# Shaping a Minibinder Interface Against a CopY Family Regulator

The target was a CopY family transcriptional regulator from Acidobacteriota, or possibly one domain of it: MKRFFHPFRSSSRQLGPLEQCLLEALWSRGSSTVRELLESGYGDLAYTTVMTTLDRLFKKNLLTRQAEGRAFRYSPRLTREALHREAAGDAFRQLLDASPAPELPLSYFVEILTERDAQLLDDLKHAVESKRRELRGKGKA

The starting design was a 66-residue minibinder: SSPTDDRLLEARLLSLGSMLADVGEEDPELGEAIVNTARQFARAFGHSPEEAVRAVERRAEEVRAQ

Predicted structure:
Amino acid sequence: MKRFFHPFRSSSRQLGPLEQCLLEALWSRGSSTVRELLESGYGDLAYTTVMTTLDRLFKKNLLTRQAEGRAFRYSPRLTREALHREAAGDAFRQLLDASPAPELPLSYFVEILTERDAQLLDDLKHAVESKRRELRGKGKA
Amino acid sequence: SSPTDDRLLEARLLSLGSMLADVGEEDPELGEAIVNTARQFARAFGHSPEEAVRAVERRAEEVRAQ
């Protein structure tokens, strides 16, 4: 498993301006081909520019695609809401990683967490477990 | 957003604000991580990231004043 060695490959937070615009367009439309996007308001762009940008979004795991004739039909992999939830979890994990003592941020959150914040509690649990595993991996046998 | 979601977001922002108060300016990388977490929590709840950052900063000021 190489999930921890691929931070550069799966950063959904780093989108260029056109990538952001096309992703928003796909959330609005549900799906699209390159040609349909050109016809819908991106006609000032070259076909290859839109195609390359959609392929970058696909390689970032933000889109799925299916063959439709000689072209691809692209669809968002996640709803806007689901992507935002994923980004929030990533940000919280990065906060725990940046903290010199992971118990410090946990103490602030434990005191105000409720049953209704179960996702945050699960994220905290997984982050603590990940950190403990990392520390054991650095220890000598 | 629902009233339950608003309370959950508020609780998270208060926690981040208390953390920011303790970090101060001596760890700017951690401070920025706190602020970015507030933005992303707000986006996840469908609220303004800018307002969330202001709430976190205001909470930090309140805590430091005590």

The site was mostly helical. Binder helix 1 lay against target Tyr108, Phe109 and Ile112, while binder helix 2 followed the target from His84 to Ser99. All structures and binding effects described here were predicted by computation, not observed in experiments. Each mutant was made from, and compared with, the best design so far, called the incumbent.

## The surface around target Tyr108

Changing Met19 to Leu, Asp22 to Glu and Ala33 to Leu in the binder lowered predicted affinity. Met19 had packed against target Leu95, Pro105 and Tyr108, Asp22 had hydrogen-bonded to that tyrosine, and Ala33 had touched the same leucine. The mutant had no reliable pose, and no single replacement could be blamed.

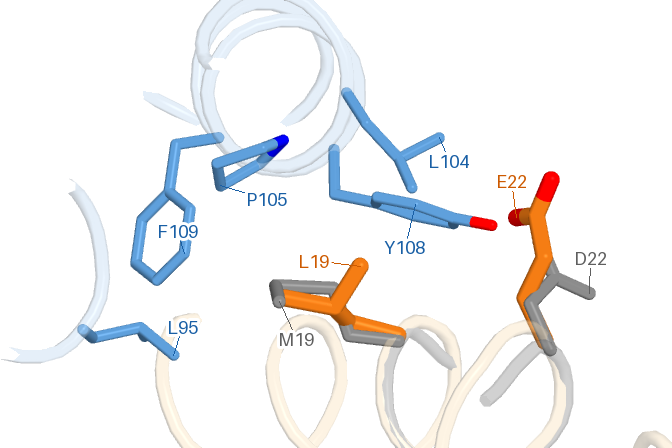
Met19 to Leu and Asp22 to Glu are overlaid on the earlier pose, with old side chains gray, new ones orange, and target Leu95, Pro105 and Tyr108 blue. The close-ups each come from a single predicted structure, whose polar contacts are dashed; the description keeps to bonds found in a majority of the models.

The Ser15 to Trp mutant was predicted to bind less strongly. Ser15 had nestled against target Tyr108 and Phe109, hydrogen-bonding to the tyrosine's backbone. An indole may have been too bulky there, although its placement was uncertain.

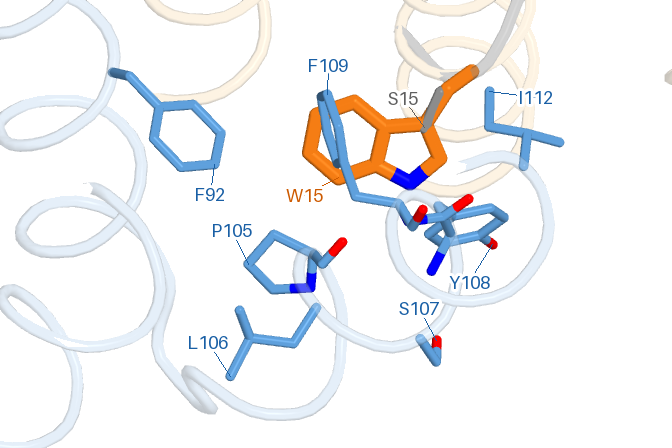
Ser15 to Trp is overlaid on the earlier pose near target Tyr108 and Phe109.

After Ser15 to Thr and Phe41 to Trp, modelled affinity was lower. Threonine added a branch beside target Tyr108, and tryptophan enlarged a ring that had rested on target Ala88. Either could have caused crowding, but no dependable pose emerged.

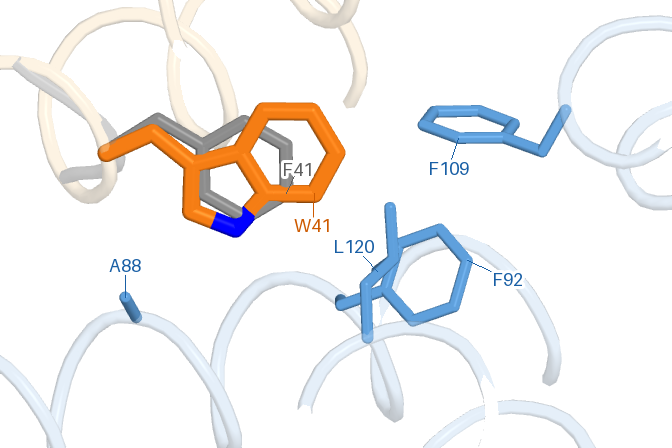
Phe41 to Trp is overlaid on the earlier pose near target Ala88 and Phe92.

## The binder loop and the surface around target Leu95

Changing Asp27 to Asn raised predicted affinity. The loop aspartate had made no steady target contact, whereas asparagine hydrogen-bonded to target Glu103, and binder Asp22 gained packing against target Tyr108. A neutral amide can donate a hydrogen bond to a carboxylate that aspartate would repel, which plausibly explained the gain. This mutant became the incumbent.

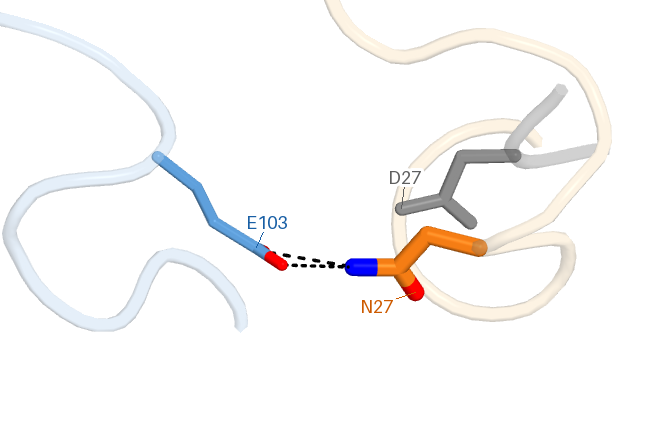
Asp27 to Asn is shown with target Glu103.

The Ala33 to Ile mutant was expected to bind far less strongly. The alanine methyl on helix 2 had packed against target Leu95, and the mutant could not be placed with confidence. In this incumbent, a branched side chain apparently fitted poorly.

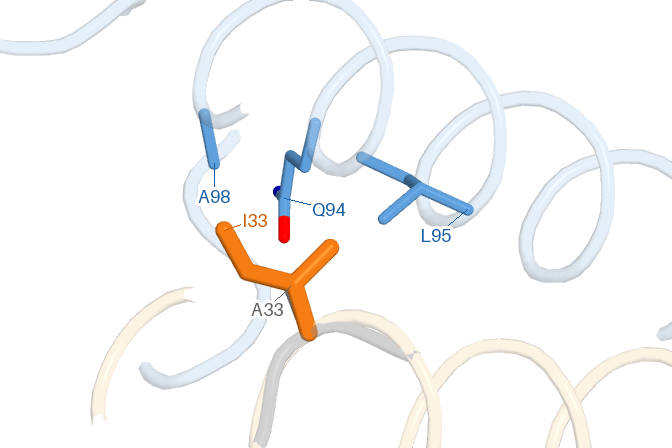
Ala33 to Ile is overlaid on the earlier pose near target Gln94, Leu95 and Ala98.

After Met19 to Leu, Asn36 to Met and Ala44 to His, computed affinity was much lower. Met19 had lain against target Leu104, Tyr108 and Phe109, Asn36 had grazed target Ala91, and Ala44 had met target Arg85. The new contacts were unresolved, but leucine may have lacked methionine's flexible reach.

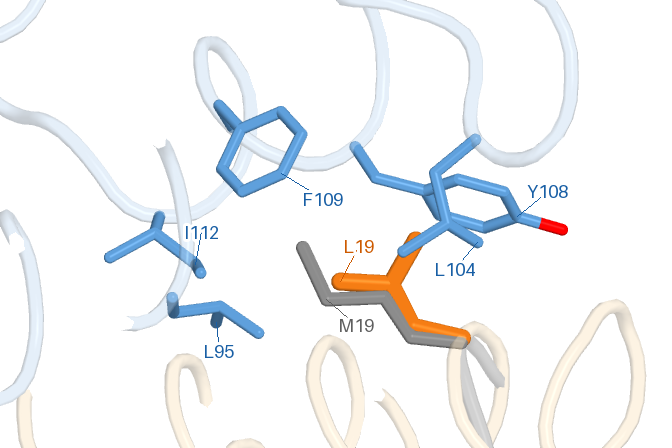
Met19 to Leu is overlaid on the earlier pose near target Leu104, Tyr108 and Phe109.

Introducing Ala33 to Ile with Arg54 to Ala sharply reduced predicted affinity. Arg54, on helix 3, had no stable target partner. Removing it did not rescue the isoleucine facing target Leu95, and the pose remained uncertain.

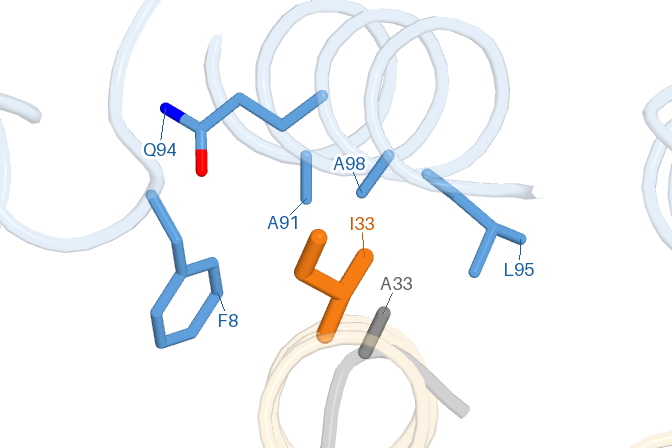
Ala33 to Ile is shown with target Ala91, Gln94, Leu95 and Ala98.

## Along binder helix 2

The mutant carrying Ser18 to Ala, Gln40 to His and Phe41 to Leu was predicted to bind far more weakly. Ser18 had touched target Tyr108, Gln40 had covered target Ala87, Ala88 and Ala91, and Phe41 had bridged target Ala88, Phe92 and Ile112. Leucine may have underfilled that space, though no trustworthy pose confirmed it.

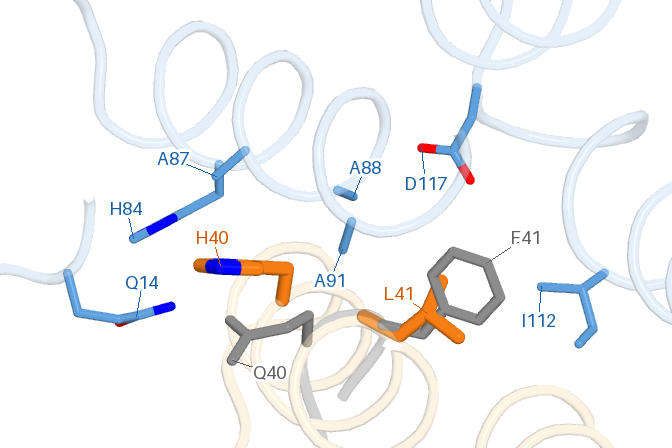
Gln40 to His and Phe41 to Leu are shown with target Ala87, Ala88, Ala91 and Ile112.

After Leu8 to Met, Leu30 to Ile and Thr37 to Arg, expected affinity was much lower. Leu8 had only brushed target Thr114, but Leu30 had packed against target Ala98, Ser99 and Leu104, and Thr37 had hydrogen-bonded to the backbone of target Ala91. The new arrangement was unclear; a long, charged arginine may have suited this largely nonpolar surface poorly.

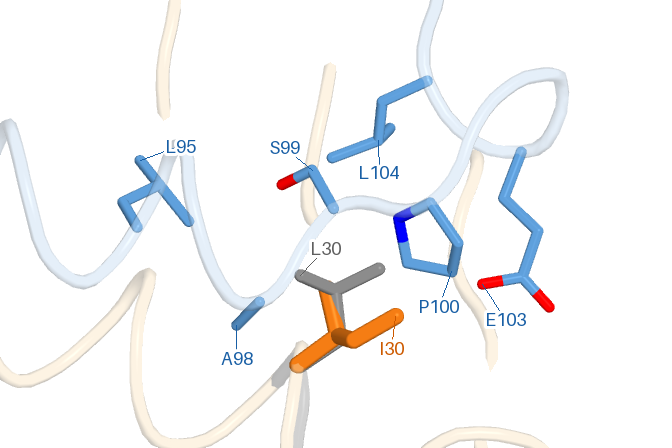
Leu30 to Ile is overlaid on the earlier pose near target Ala98, Ser99 and Leu104.

Changing Phe41 to Ile and Ala44 to Tyr greatly lowered modelled affinity. One replacement removed a ring beside target Phe92, and the other added one where a methyl had met target Arg85. Lost packing and crowding were both plausible, with no firm pose to distinguish them.

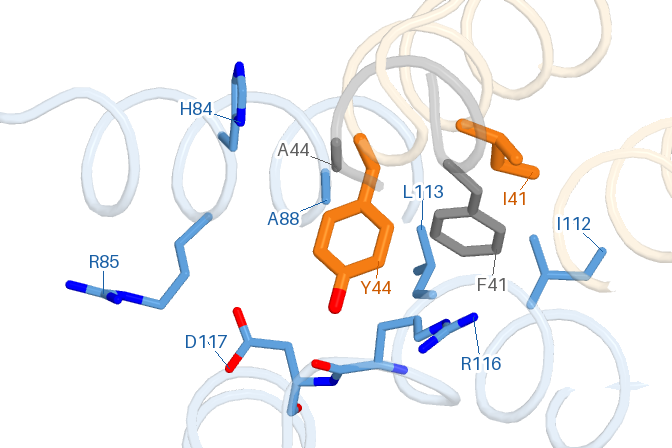
Phe41 to Ile and Ala44 to Tyr are shown with target Arg85, Ala88 and Ile112.

## Along binder helix 1

The mutant with Arg12 to Lys, Asp22 to His and Leu30 to Asp was expected to bind much less strongly. Arg12 had formed a salt bridge with target Asp117, and Asp22 a hydrogen bond with target Tyr108. Although the new geometry was uncertain, putting a carboxylate where Leu30 had met target Leu104 may have been costly.

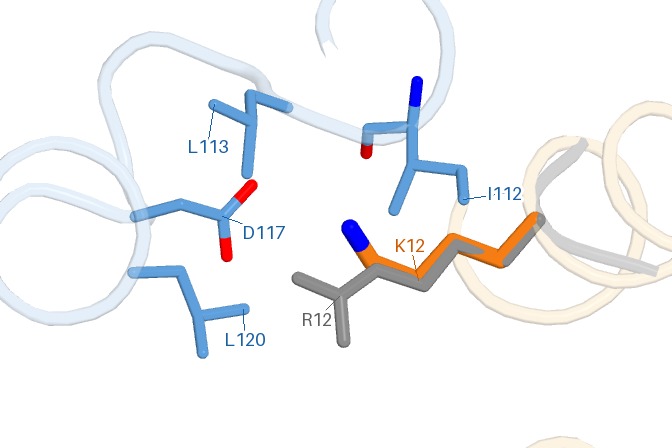
Arg12 to Lys is overlaid on the earlier pose near target Ile112 and Asp117.

After Asp22 to Pro, Arg43 to Met and Ala44 to Gly, predicted affinity was far lower. The original residues had, respectively, hydrogen-bonded to target Tyr108, skimmed target His84 and packed against target Arg85. Proline and glycine both tend to destabilize helices, which may explain why no convincing complex emerged.

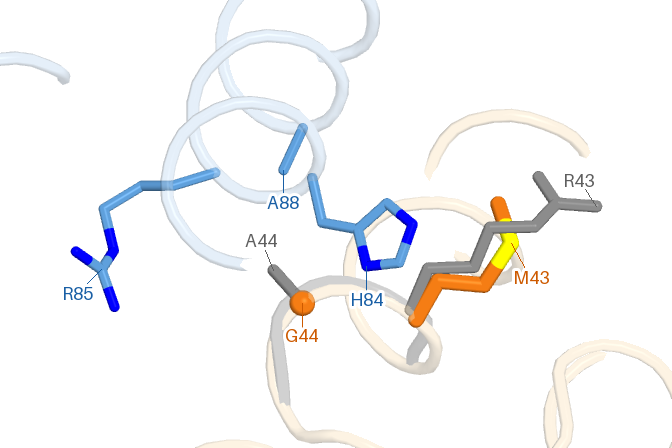
Ala44 to Gly and Arg43 to Met are overlaid on the earlier pose near target His84 and Arg85.

Introducing Leu8 to Glu and Asp22 to Tyr cut computed affinity steeply. Leu8 had been a marginal contact, whereas Asp22 had both packed against and hydrogen-bonded to target Tyr108. A bulky phenol perhaps could not reproduce that geometry, but the mutant's contacts were undetermined.

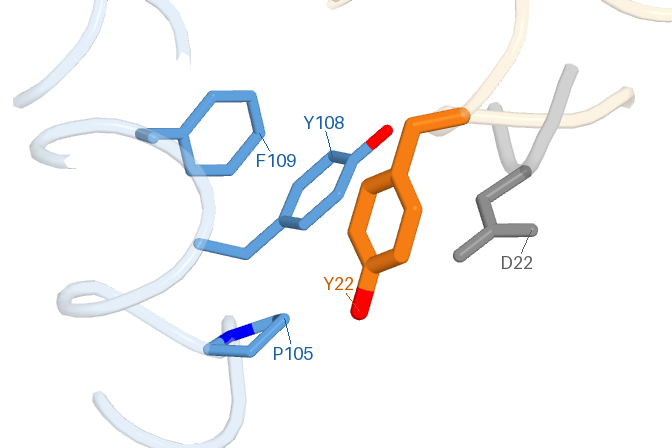
Asp22 to Tyr is shown with target Pro105, Tyr108 and Phe109.

The mutant combining Met19 to Phe, Ala33 to Ile and Gln40 to Asn was computed to bind far more weakly. It stiffened the side chain facing target Tyr108, shortened the one over target Ala88, and had no reliable pose. Ile33 alone had already been enough for a large predicted loss in this incumbent.

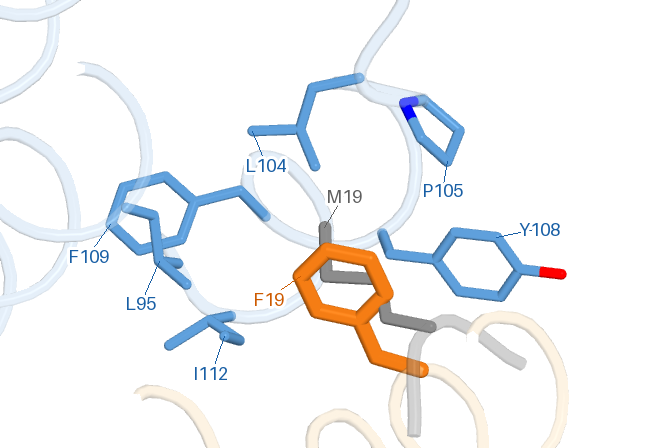
Met19 to Phe is shown with target Leu104, Tyr108 and Phe109.

## Target Phe109 and the alanine patch

After Thr4 to Ser, Ser15 to Ala and Gln40 to Glu, predicted affinity was higher. Ser15 had only grazed the target in the incumbent, whereas Ala15 packed against target Tyr108 and Phe109. Glu40 kept the contacts with target Ala87, Ala88 and Ala91, and position 4 lost a faint contact with target Arg116.

The pose shifted: binder Arg12 and Phe41 both reached target Phe109, while Arg12 gave up target Ile112 and its salt bridge to target Asp117. A small, helix-favoring methyl plausibly suited the aromatic surface, although no replacement was tested alone. All three passed into the new incumbent.

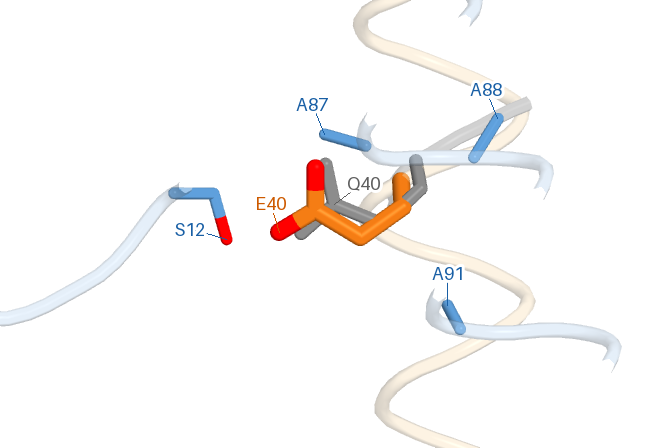
Gln40 to Glu is shown with target Ala87, Ala88 and Ala91.

Changing Met19 to Leu, Phe41 to Gln and Arg43 to Gln greatly reduced expected affinity. Met19 had contacted target Pro105 and Tyr108, and Arg43 target His84. Phe41 had sat among target Ala88, Phe92 and Phe109, where a polar amide was presumably a poor substitute, though the mutant could not be positioned reliably.

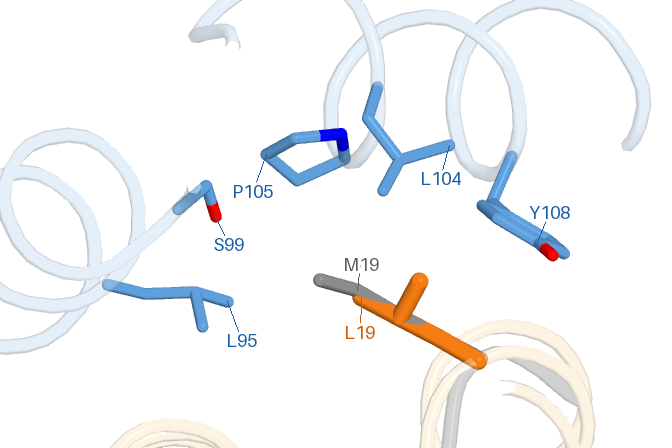
Met19 to Leu is overlaid on the earlier pose near target Pro105 and Tyr108.

The mutant with Ala11 to Tyr, Ile34 to Val and Ala44 to Ser was predicted to bind much less strongly. The original residues had made only glancing contacts, near target Ile112, Leu95 and Arg85 respectively. With the new pose uncertain, those contacts did not explain so large a loss.

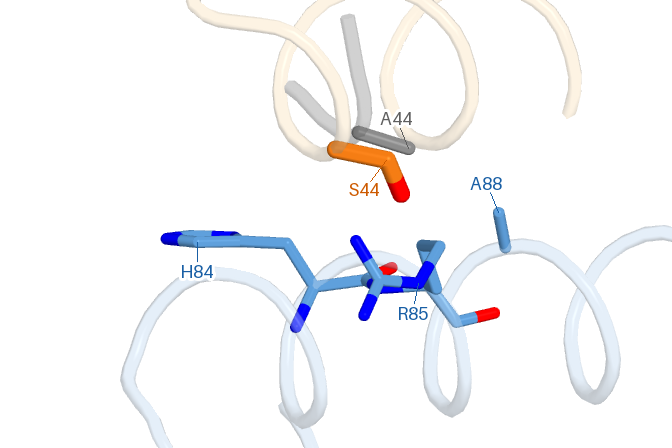
Ala44 to Ser is overlaid on the earlier pose near target His84, Arg85 and Ala88.

After Arg12 to Leu and Ala33 to Ile, modelled affinity was higher. Leu12 kept the packing against target Phe109, and Ile33 reached target Gln94 as well as Leu95. Binder Leu8 and Ala11 also gained contact with target Phe109, and binder Arg7 formed a salt bridge with target Asp117. Binder Thr37 lost its hydrogen bond to target Ala91 and its packing against target Phe92 and Leu95.

Isoleucine had been unfavorable at position 33 earlier, so Leu12, the previously retained replacements or the shifted pose may have allowed it to fit. Both replacements were kept.

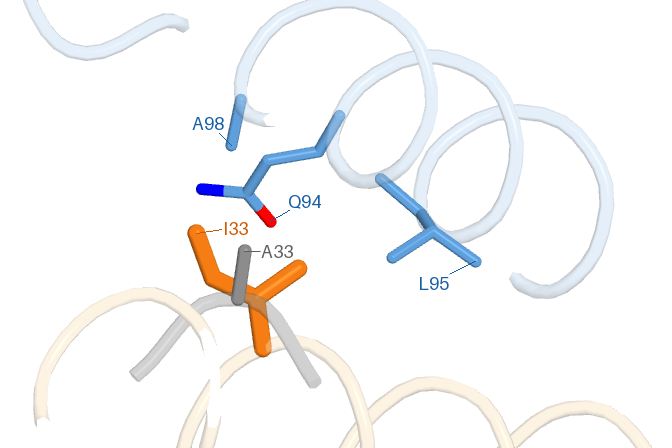
Ala33 to Ile is shown with target Gln94, Leu95 and Ala98.

## The whole interface

The best design carried Thr4 to Ser, Arg12 to Leu, Ser15 to Ala, Asp27 to Asn, Ala33 to Ile and Gln40 to Glu. It had a confidently modelled interface and was predicted to bind far better than the starting design.

Its sequence was: SSPSDDRLLEALLLALGSMLADVGEENPELGEIIVNTAREFARAFGHSPEEAVRAVERRAEEVRAQ

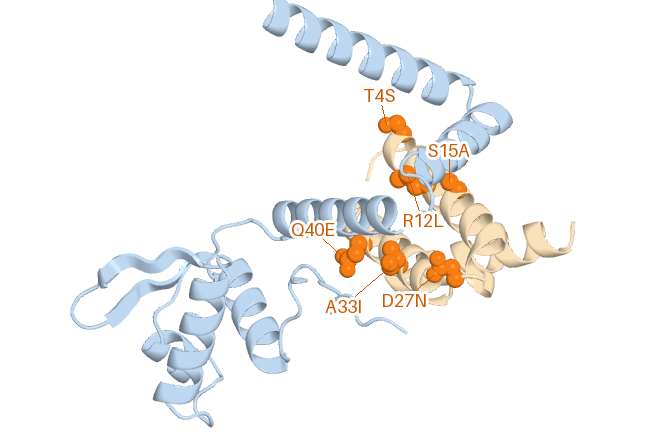
The final complex is shown with the target pale blue, the binder pale orange and side chains that differ from the start as orange spheres.

The predictions favored nonpolar packing by helix 1 around target Tyr108 and Phe109. Binder Leu8, Ala11 and Leu12 covered the phenylalanine, a small Ala15 touched both rings, and Ser18, a flexible Met19 and a hydrogen-bonding Asp22 met the tyrosine. Binder Arg7 supplied a positive partner for target Asp117. A neutral amide was favored at binder position 27, although its bond to target Glu103 was absent from the final interface.

On helix 2, the predictions favored aliphatic Leu30 beside target Ala98, glutamate or glutamine at position 40 over the target alanines, aromatic Phe41 against target Phe92, and a small Ala44. Ile33 suited target Leu95 only in the final context. The predictions disfavored tryptophan at binder position 15 and every mutant that replaced Met19, Asp22, Leu30, Phe41 or Ala44, though those residues were only ever changed alongside others.